A two-helix minibinder for ribosomal protein bS20

A histidine in a short loop is the landmark of this site, set between helices rich in arginine and lysine. The target is the small ribosomal subunit protein bS20 from a Clostridiales bacterium, and the binder has 86 residues. However plausible they seem, all structures and binding effects here are computed, and none is measured.

Target sequence: MVNIKSAAKRARKAAELARRNSSLRSKCRTMVRRFNDLLRQDPSEAEKFFPNVSSALDKAVKKGAIHRNTAARKKSRLARLLHARLEEASGAEREPAQG

Starting binder: MESLSESESSEERRQRLQRIIDILWDQYLNVSVQLNAYERLLKRLKKNGRADSPEARRYLRILKKLSKEAGKIDEQIERAEEELIA

Predicted complex (target, then binder):
Amino acid sequence: MVNIKSAAKRARKAAELARRNSSLRSKCRTMVRRFNDLLRQDPSEAEKFFPNVSSALDKAVKKGAIHRNTAARKKSRLARLLHARLEEASGAEREPAQG
Amino acid sequence: MESLSESESSEERRQRLQRIIDILWDQYLNVSVQLNAYERLLKRLKKNGRADSPEARRYLRILKKLSKEAGKIDEQIERAEEELIA
Repeated sequence: MVNIKSAAKRARKAAELARRNSSLRSKCRTMVRRFNDLLRQDPSEAEKFFPNVSSALDKAVKKGAIHRNTAARKKSRLARLLHARLEEASGAEREPAQG
Repeated sequence: MESLSESESSEERRQRLQRIIDILWDQYLNVSVQLNAYERLLKRLKKNGRADSPEARRYLRILKKLSKEAGKIDEQIERAEEELIA
């Protein structure tokens, strides 16, 4: 049987952790947003910025803001998007550039 | 081009999508905290030679459910991120 105070303490602790990690998530979202902007504008600059995004995600994992599996998936997906955009820029595209 | 200035600009759409992503990541964080907690409890049981205990089986079931929830949230985040880039 879970004590009422014990359950309340766990809920408060979880909320406190969520609030503290909100800043880390915001940093990750900011870094990912910049990366996505660079993917649209200049994939070569996105490539240079990717380590910064990866580092922010790794920090969030260390602090418990993001589970390690989510960070791994996000890094893999961002790398795939980068590869696709670099492939388009190098002329290995599957579809022509037109409006 | 479409008549973009009438309802939602590209900037407003990106802000809306980012807000959705923030909400989803907050939900994922709550699941992630629980995942980390139960993984630690399970690791402790294994360290103490109780990997076959009823408690270990319960923690595994909880972890499986939480992982499935995390996967669903992750898919929603991915769709929103795809829209941000599009």

At the outset, the binder's first helix lays Trp25, Tyr28 and Leu29 against the target and meets the landmark, His67, with Ser32, Leu35 and Glu39. Its second helix faces the target's Arg73, Lys74 and Arg77 with acidic side chains. Every substitution is made in the binder, and each trial is compared with the template, the best design so far.

The first trial changes leucine 29 to valine and serine 32 to histidine, and scores below the template. Leu29 originally rests on the target's Ala18, Asn21, Arg25 and Ala65, while Ser32 hydrogen-bonds to the backbone of target His67. The variant cannot be placed reliably, so lost reach at 29 and crowding at 32 are only conjectures.

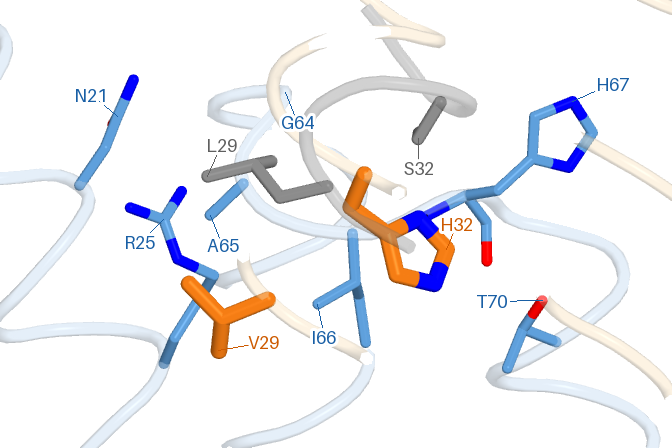
Serine 32 to histidine and leucine 29 to valine near target Arg25, Ile66 and His67, with old side chains gray, new ones orange and target residues blue. Here and below, any dashes link polar atoms that lie close in one sampled model; the discussion ignores those that don't recur across predictions.

Serine 32 to tryptophan with glutamate 81 to tyrosine is predicted to be harmful. Again the binder's position becomes uncertain. An indole may be too large where serine nestles against the target loop, but tyrosine also gives up the charge that pairs Glu81 with target Lys74.

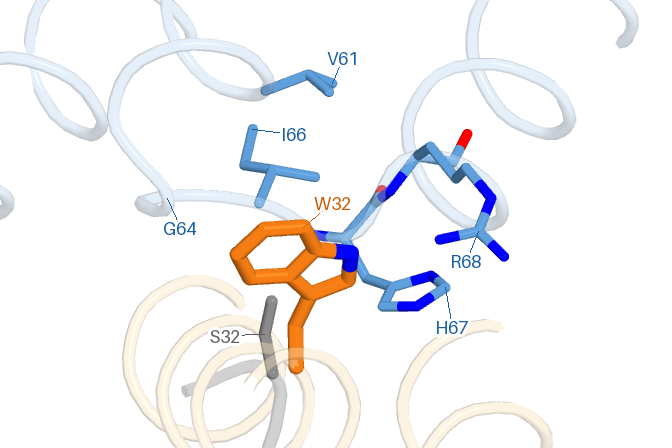
Serine 32 to tryptophan, overlaid on the earlier pose beside target Ile66, His67 and Arg68.

Aspartate 26 to lysine and isoleucine 85 to threonine together score below the template, with no dependable model of the complex. Asp26 forms a salt bridge with target Arg25, which a lysine would be expected to repel. Threonine also offers less surface than the isoleucine lying on target Asn36.

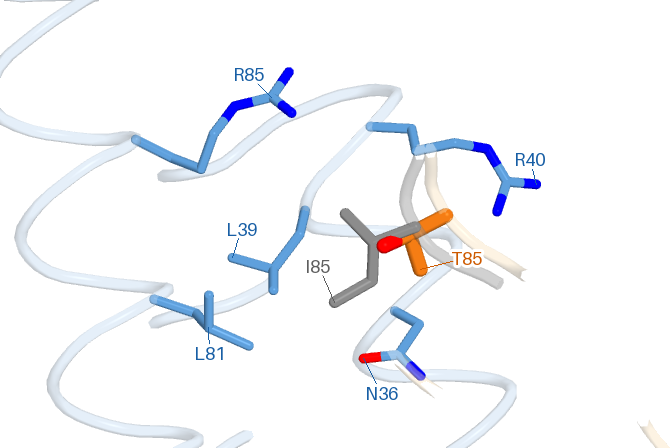
Isoleucine 85 to threonine, overlaid on the earlier pose near target Asn36, Leu39 and Arg40.

Changing arginine 14 to isoleucine and isoleucine 85 to valine is predicted to be harmless, though no gain. Ile14 rests against target Arg40, removing a close approach of like charges, and Val85 contacts target Leu39 and Arg85 in place of Asn36. A bridge also appears between binder Asp22 and target Arg33, yet the starting design remains the template.

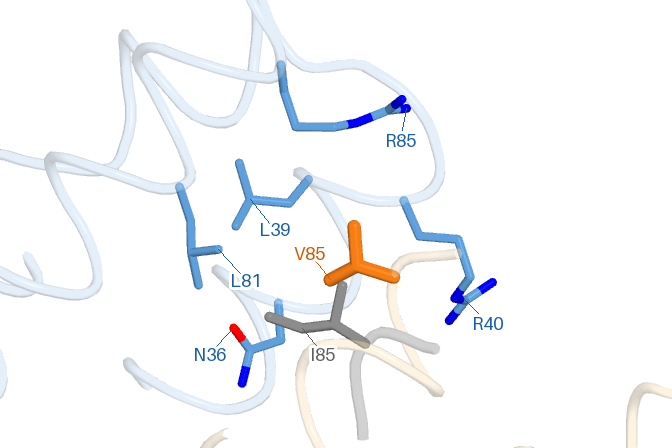
Isoleucine 85 to valine among target Asn36, Leu39, Arg40 and Arg85.

Leucine 84 to valine, made alone, scores level with the template. Leucine only grazes the target's Asn36 and Arg40, and valine grazes just Arg40, so there seems little to lose at this edge.

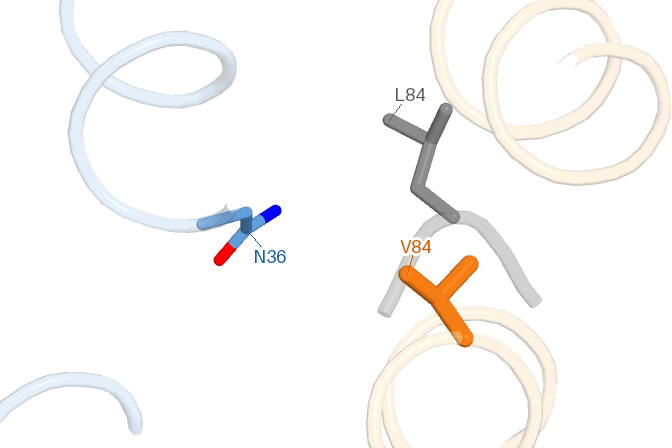
Leucine 84 to valine near target Asn36.

The pairing of aspartate 74 to lysine with glutamate 78 to alanine is predicted to be harmful. In the template, Asp74 bridges to target Arg73 and Glu78 lies against target Arg77. The variant has no trustworthy pose, plausibly because it removes two negative charges and adds a positive one opposite a basic helix.

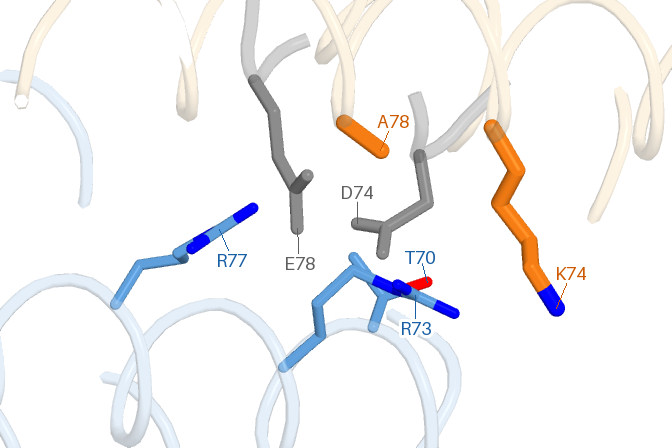
Aspartate 74 to lysine and glutamate 78 to alanine, facing target Thr70, Arg73 and Arg77.

Serine 67 to aspartate with glutamate 82 to leucine scores far above the template. Neither original residue holds a steady contact. Asp67 now hydrogen-bonds to target Asn69 and forms a salt bridge with Arg73, while Leu82 meets target Leu81. The binder's first helix also gains contacts, Asp22 with target Arg33, Trp25 with Val32 and Tyr28 with the Thr70 backbone. A carboxylate serving two polar partners is an attractive explanation, although the substitutions are not separated. Both are carried forward.

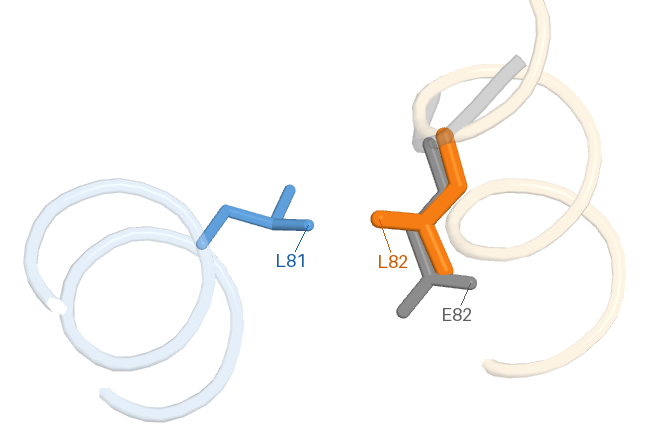
Glutamate 82 to leucine beside target Leu81, with the old binder overlaid on the new pose.

Glutamate 39 to aspartate is predicted to be helpful and joins the template. The shorter acid keeps the hydrogen bond to target His67 and the salt bridge to Arg68, while packing less against the histidine. The contacts do not explain the gain, though a less flexible side chain may cost less to fix in place.

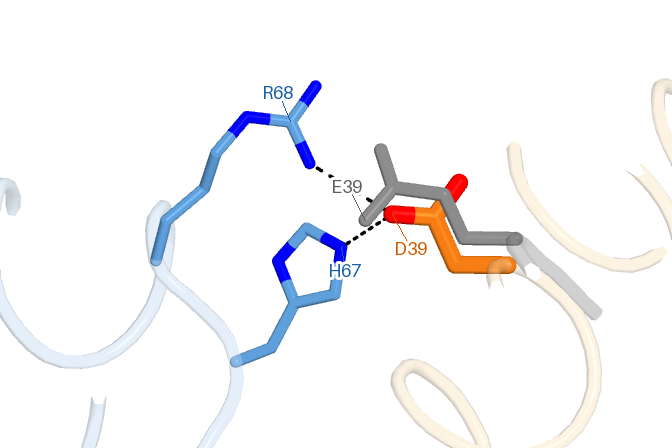
Glutamate 39 to aspartate beside target His67 and Arg68.

With leucine 35 to methionine and asparagine 36 to valine, the design scores above the template. Methionine lies on target His67 as leucine does. Valine trades asparagine's hydrogen bonds to the backbone of target Gly64 and Ile66 for packing on Ile66, and still touches His67. Nonpolar cover may suit this loop, but the credit belongs to the pair, and both are kept.

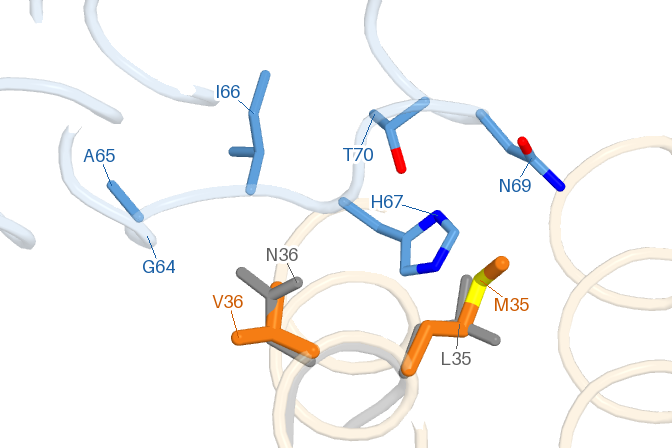
Asparagine 36 to valine and leucine 35 to methionine along the target loop from Gly64 to His67.

Leucine 29 to phenylalanine with glycine 71 to alanine is predicted to be neutral. The ring keeps leucine's contact with target Arg25 and reaches Ile66, and alanine firms up a faint contact with target Arg73. Binder Glu78 meanwhile loses its packing on target Arg77. The added bulk is accommodated without evident benefit, and the template stands.

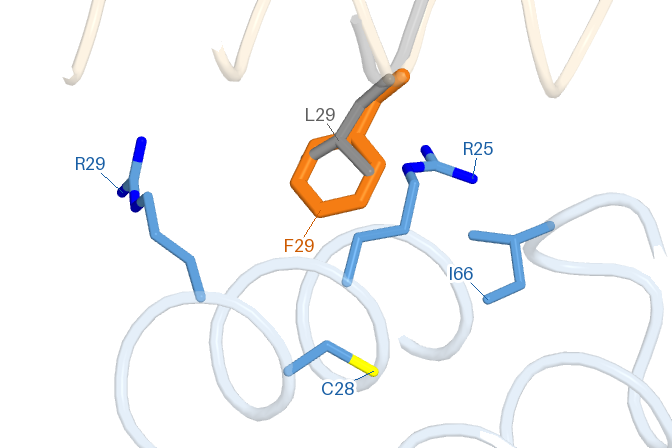
Leucine 29 to phenylalanine among target Arg25, Cys28, Arg29 and Ile66.

Valine 36 to isoleucine and aspartate 74 to glutamate are together predicted to be harmful. Isoleucine touches the same target residues, Ile66 and His67, but binder Ser32 and Asp39 lose packing on that loop. Asp74, which by now bridges to both target Lys74 and Arg77, gives way to a glutamate that keeps only Lys74. One extra carbon at either position may be enough to disturb the fit.

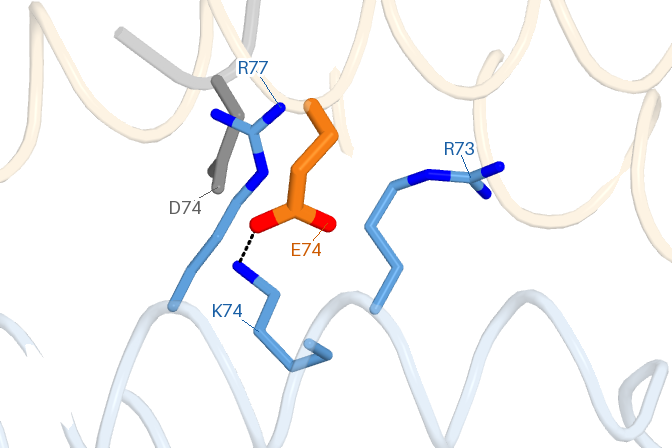
Aspartate 74 to glutamate opposite target Arg73, Lys74 and Arg77.

Leucine 82 to phenylalanine with isoleucine 85 to tyrosine scores about the same as the template and is not kept. Phe82 loses leucine's marginal contact with target Leu81. Tyr85 stays on target Asn36, extends to Arg40 and hydrogen-bonds to Asp37. Extra contacts at this end of the helix appear to count for little.

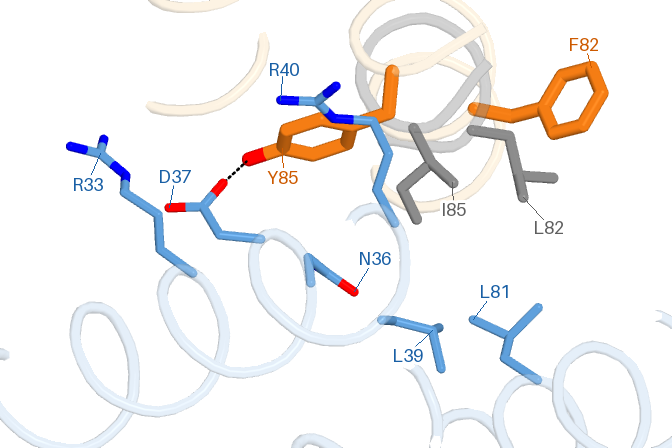
Isoleucine 85 to tyrosine and leucine 82 to phenylalanine near target Asn36, Asp37, Arg40 and Leu81.

Aspartate 74 to tyrosine with glutamate 78 to leucine scores far below the template. Tyrosine spreads over target Arg73, Lys74 and Arg77, and leucine only brushes Arg77, but the salt bridges of both acids are gone. Binder Asp67 also loses its hydrogen bond to target Asn69. Packing seems a poor replacement for charge here, even with a new bridge from binder Glu81 to target Lys74.

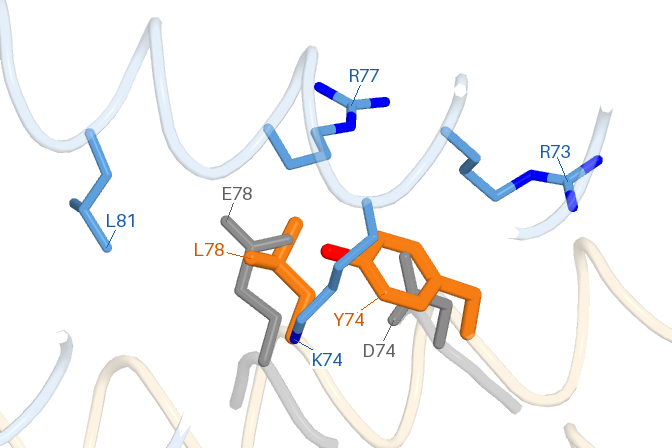
Aspartate 74 to tyrosine and glutamate 78 to leucine against target Arg73, Lys74 and Arg77.

Combining aspartate 22 to arginine with serine 32 to asparagine is predicted to be very harmful. The salt bridge to target Arg33 disappears, and the new arginine sits close to the like charge of target Arg29. Asparagine preserves serine's packing and its hydrogen bonds to target Thr70 and the His67 backbone. The charge reversal is therefore the likelier cause, though a cost at 32 cannot be excluded.

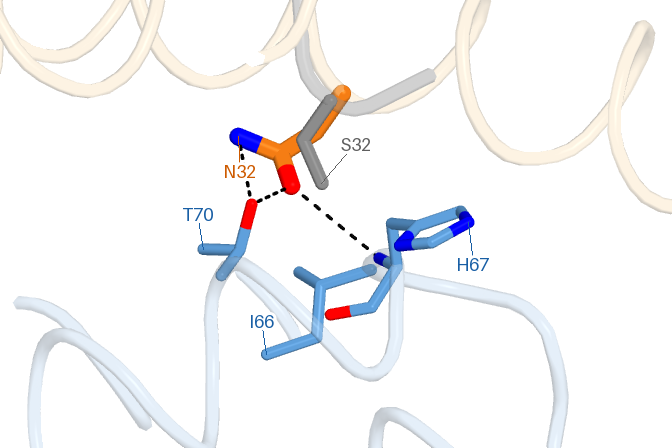
Serine 32 to asparagine beside target Ile66, His67 and Thr70.

The design bearing aspartate 22 to tyrosine and aspartate 67 to threonine falls far below the template. Tyr22 packs against and hydrogen-bonds to target Arg29, but forfeits the bridge to Arg33. Thr67 retains none of aspartate's hold on target Asn69 and Arg73. The loss of either acid, or both, could be responsible.

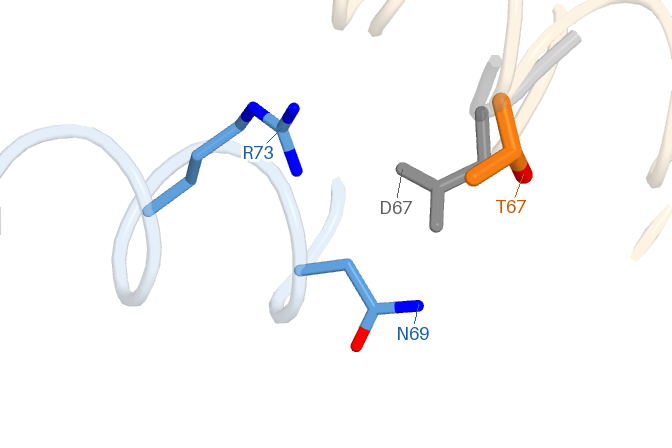
Aspartate 67 to threonine near target Asn69 and Arg73.

Aspartate 67 to proline with glutamate 81 to alanine is predicted to be harmful. Proline merely skims target Arg73, losing the bonds to it and to Asn69, and may also strain the binder's helix. Alanine gives up the hydrogen bond to target Asn36 and the bridge to Arg77 that Glu81 makes in this template. Once more, the decline accompanies the removal of paired acids.

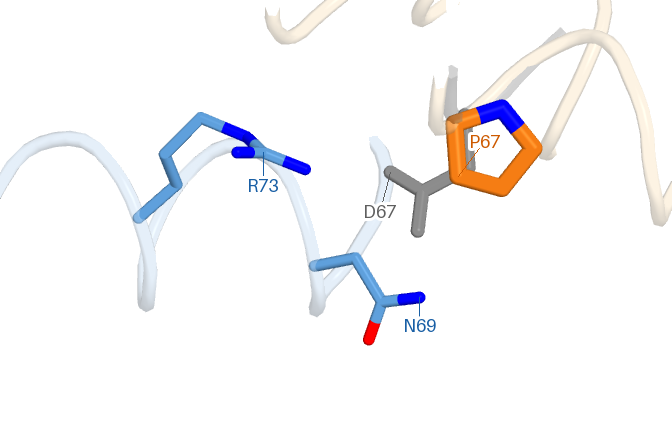
Aspartate 67 to proline near target Asn69 and Arg73.

Leucine 82 to valine is predicted to be harmless, with no advantage. Both side chains make only glancing contact with target Leu81. This indifference suggests that the earlier large gain owes more to Asp67 than to leucine itself, although removing Glu82 may have contributed.

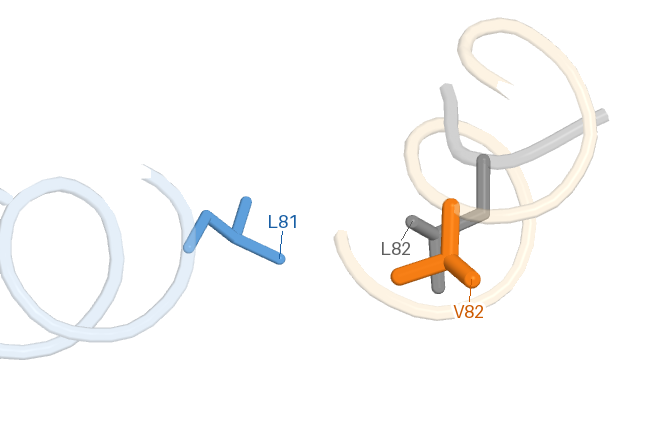
Leucine 82 to valine beside target Leu81.

The best design carries leucine 35 to methionine, asparagine 36 to valine, glutamate 39 to aspartate, serine 67 to aspartate and glutamate 82 to leucine. It scores far above the starting binder, and its interface is modelled with confidence.

Final binder: MESLSESESSEERRQRLQRIIDILWDQYLNVSVQMVAYDRLLKRLKKNGRADSPEARRYLRILKKLDKEAGKIDEQIERAELELIA

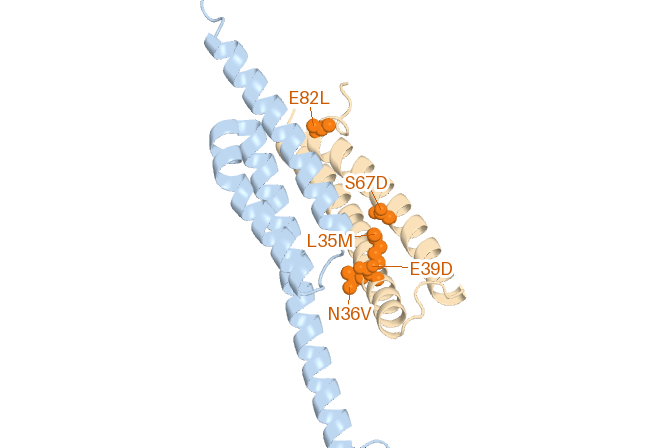
The final complex, with the target pale blue, the binder pale orange and side chains that differ from the start as orange spheres.

The predictions favor a binder that answers this target's positive charge with well-placed acids. On the second helix these are Asp67 for target Asn69 and Arg73, Asp74 for Lys74 and Arg77, and glutamates at 78 and 81 for Arg77. On the first, they are Asp22 for target Arg33, Asp26 for Arg29 and Asp39, preferred to glutamate, for Arg68. Around the target's Ile66 and His67, the models favor a small serine at binder position 32 and nonpolar cover from Met35 and Val36. Binder Trp25 and Tyr28 supply aromatic packing, though neither is varied, while positions 82, 84 and 85 appear tolerant. With the caution that most evidence comes from paired substitutions, the changes to avoid are reversing or removing the bridging acids, lengthening the side chains at 36 and 74, and adding bulk at 32.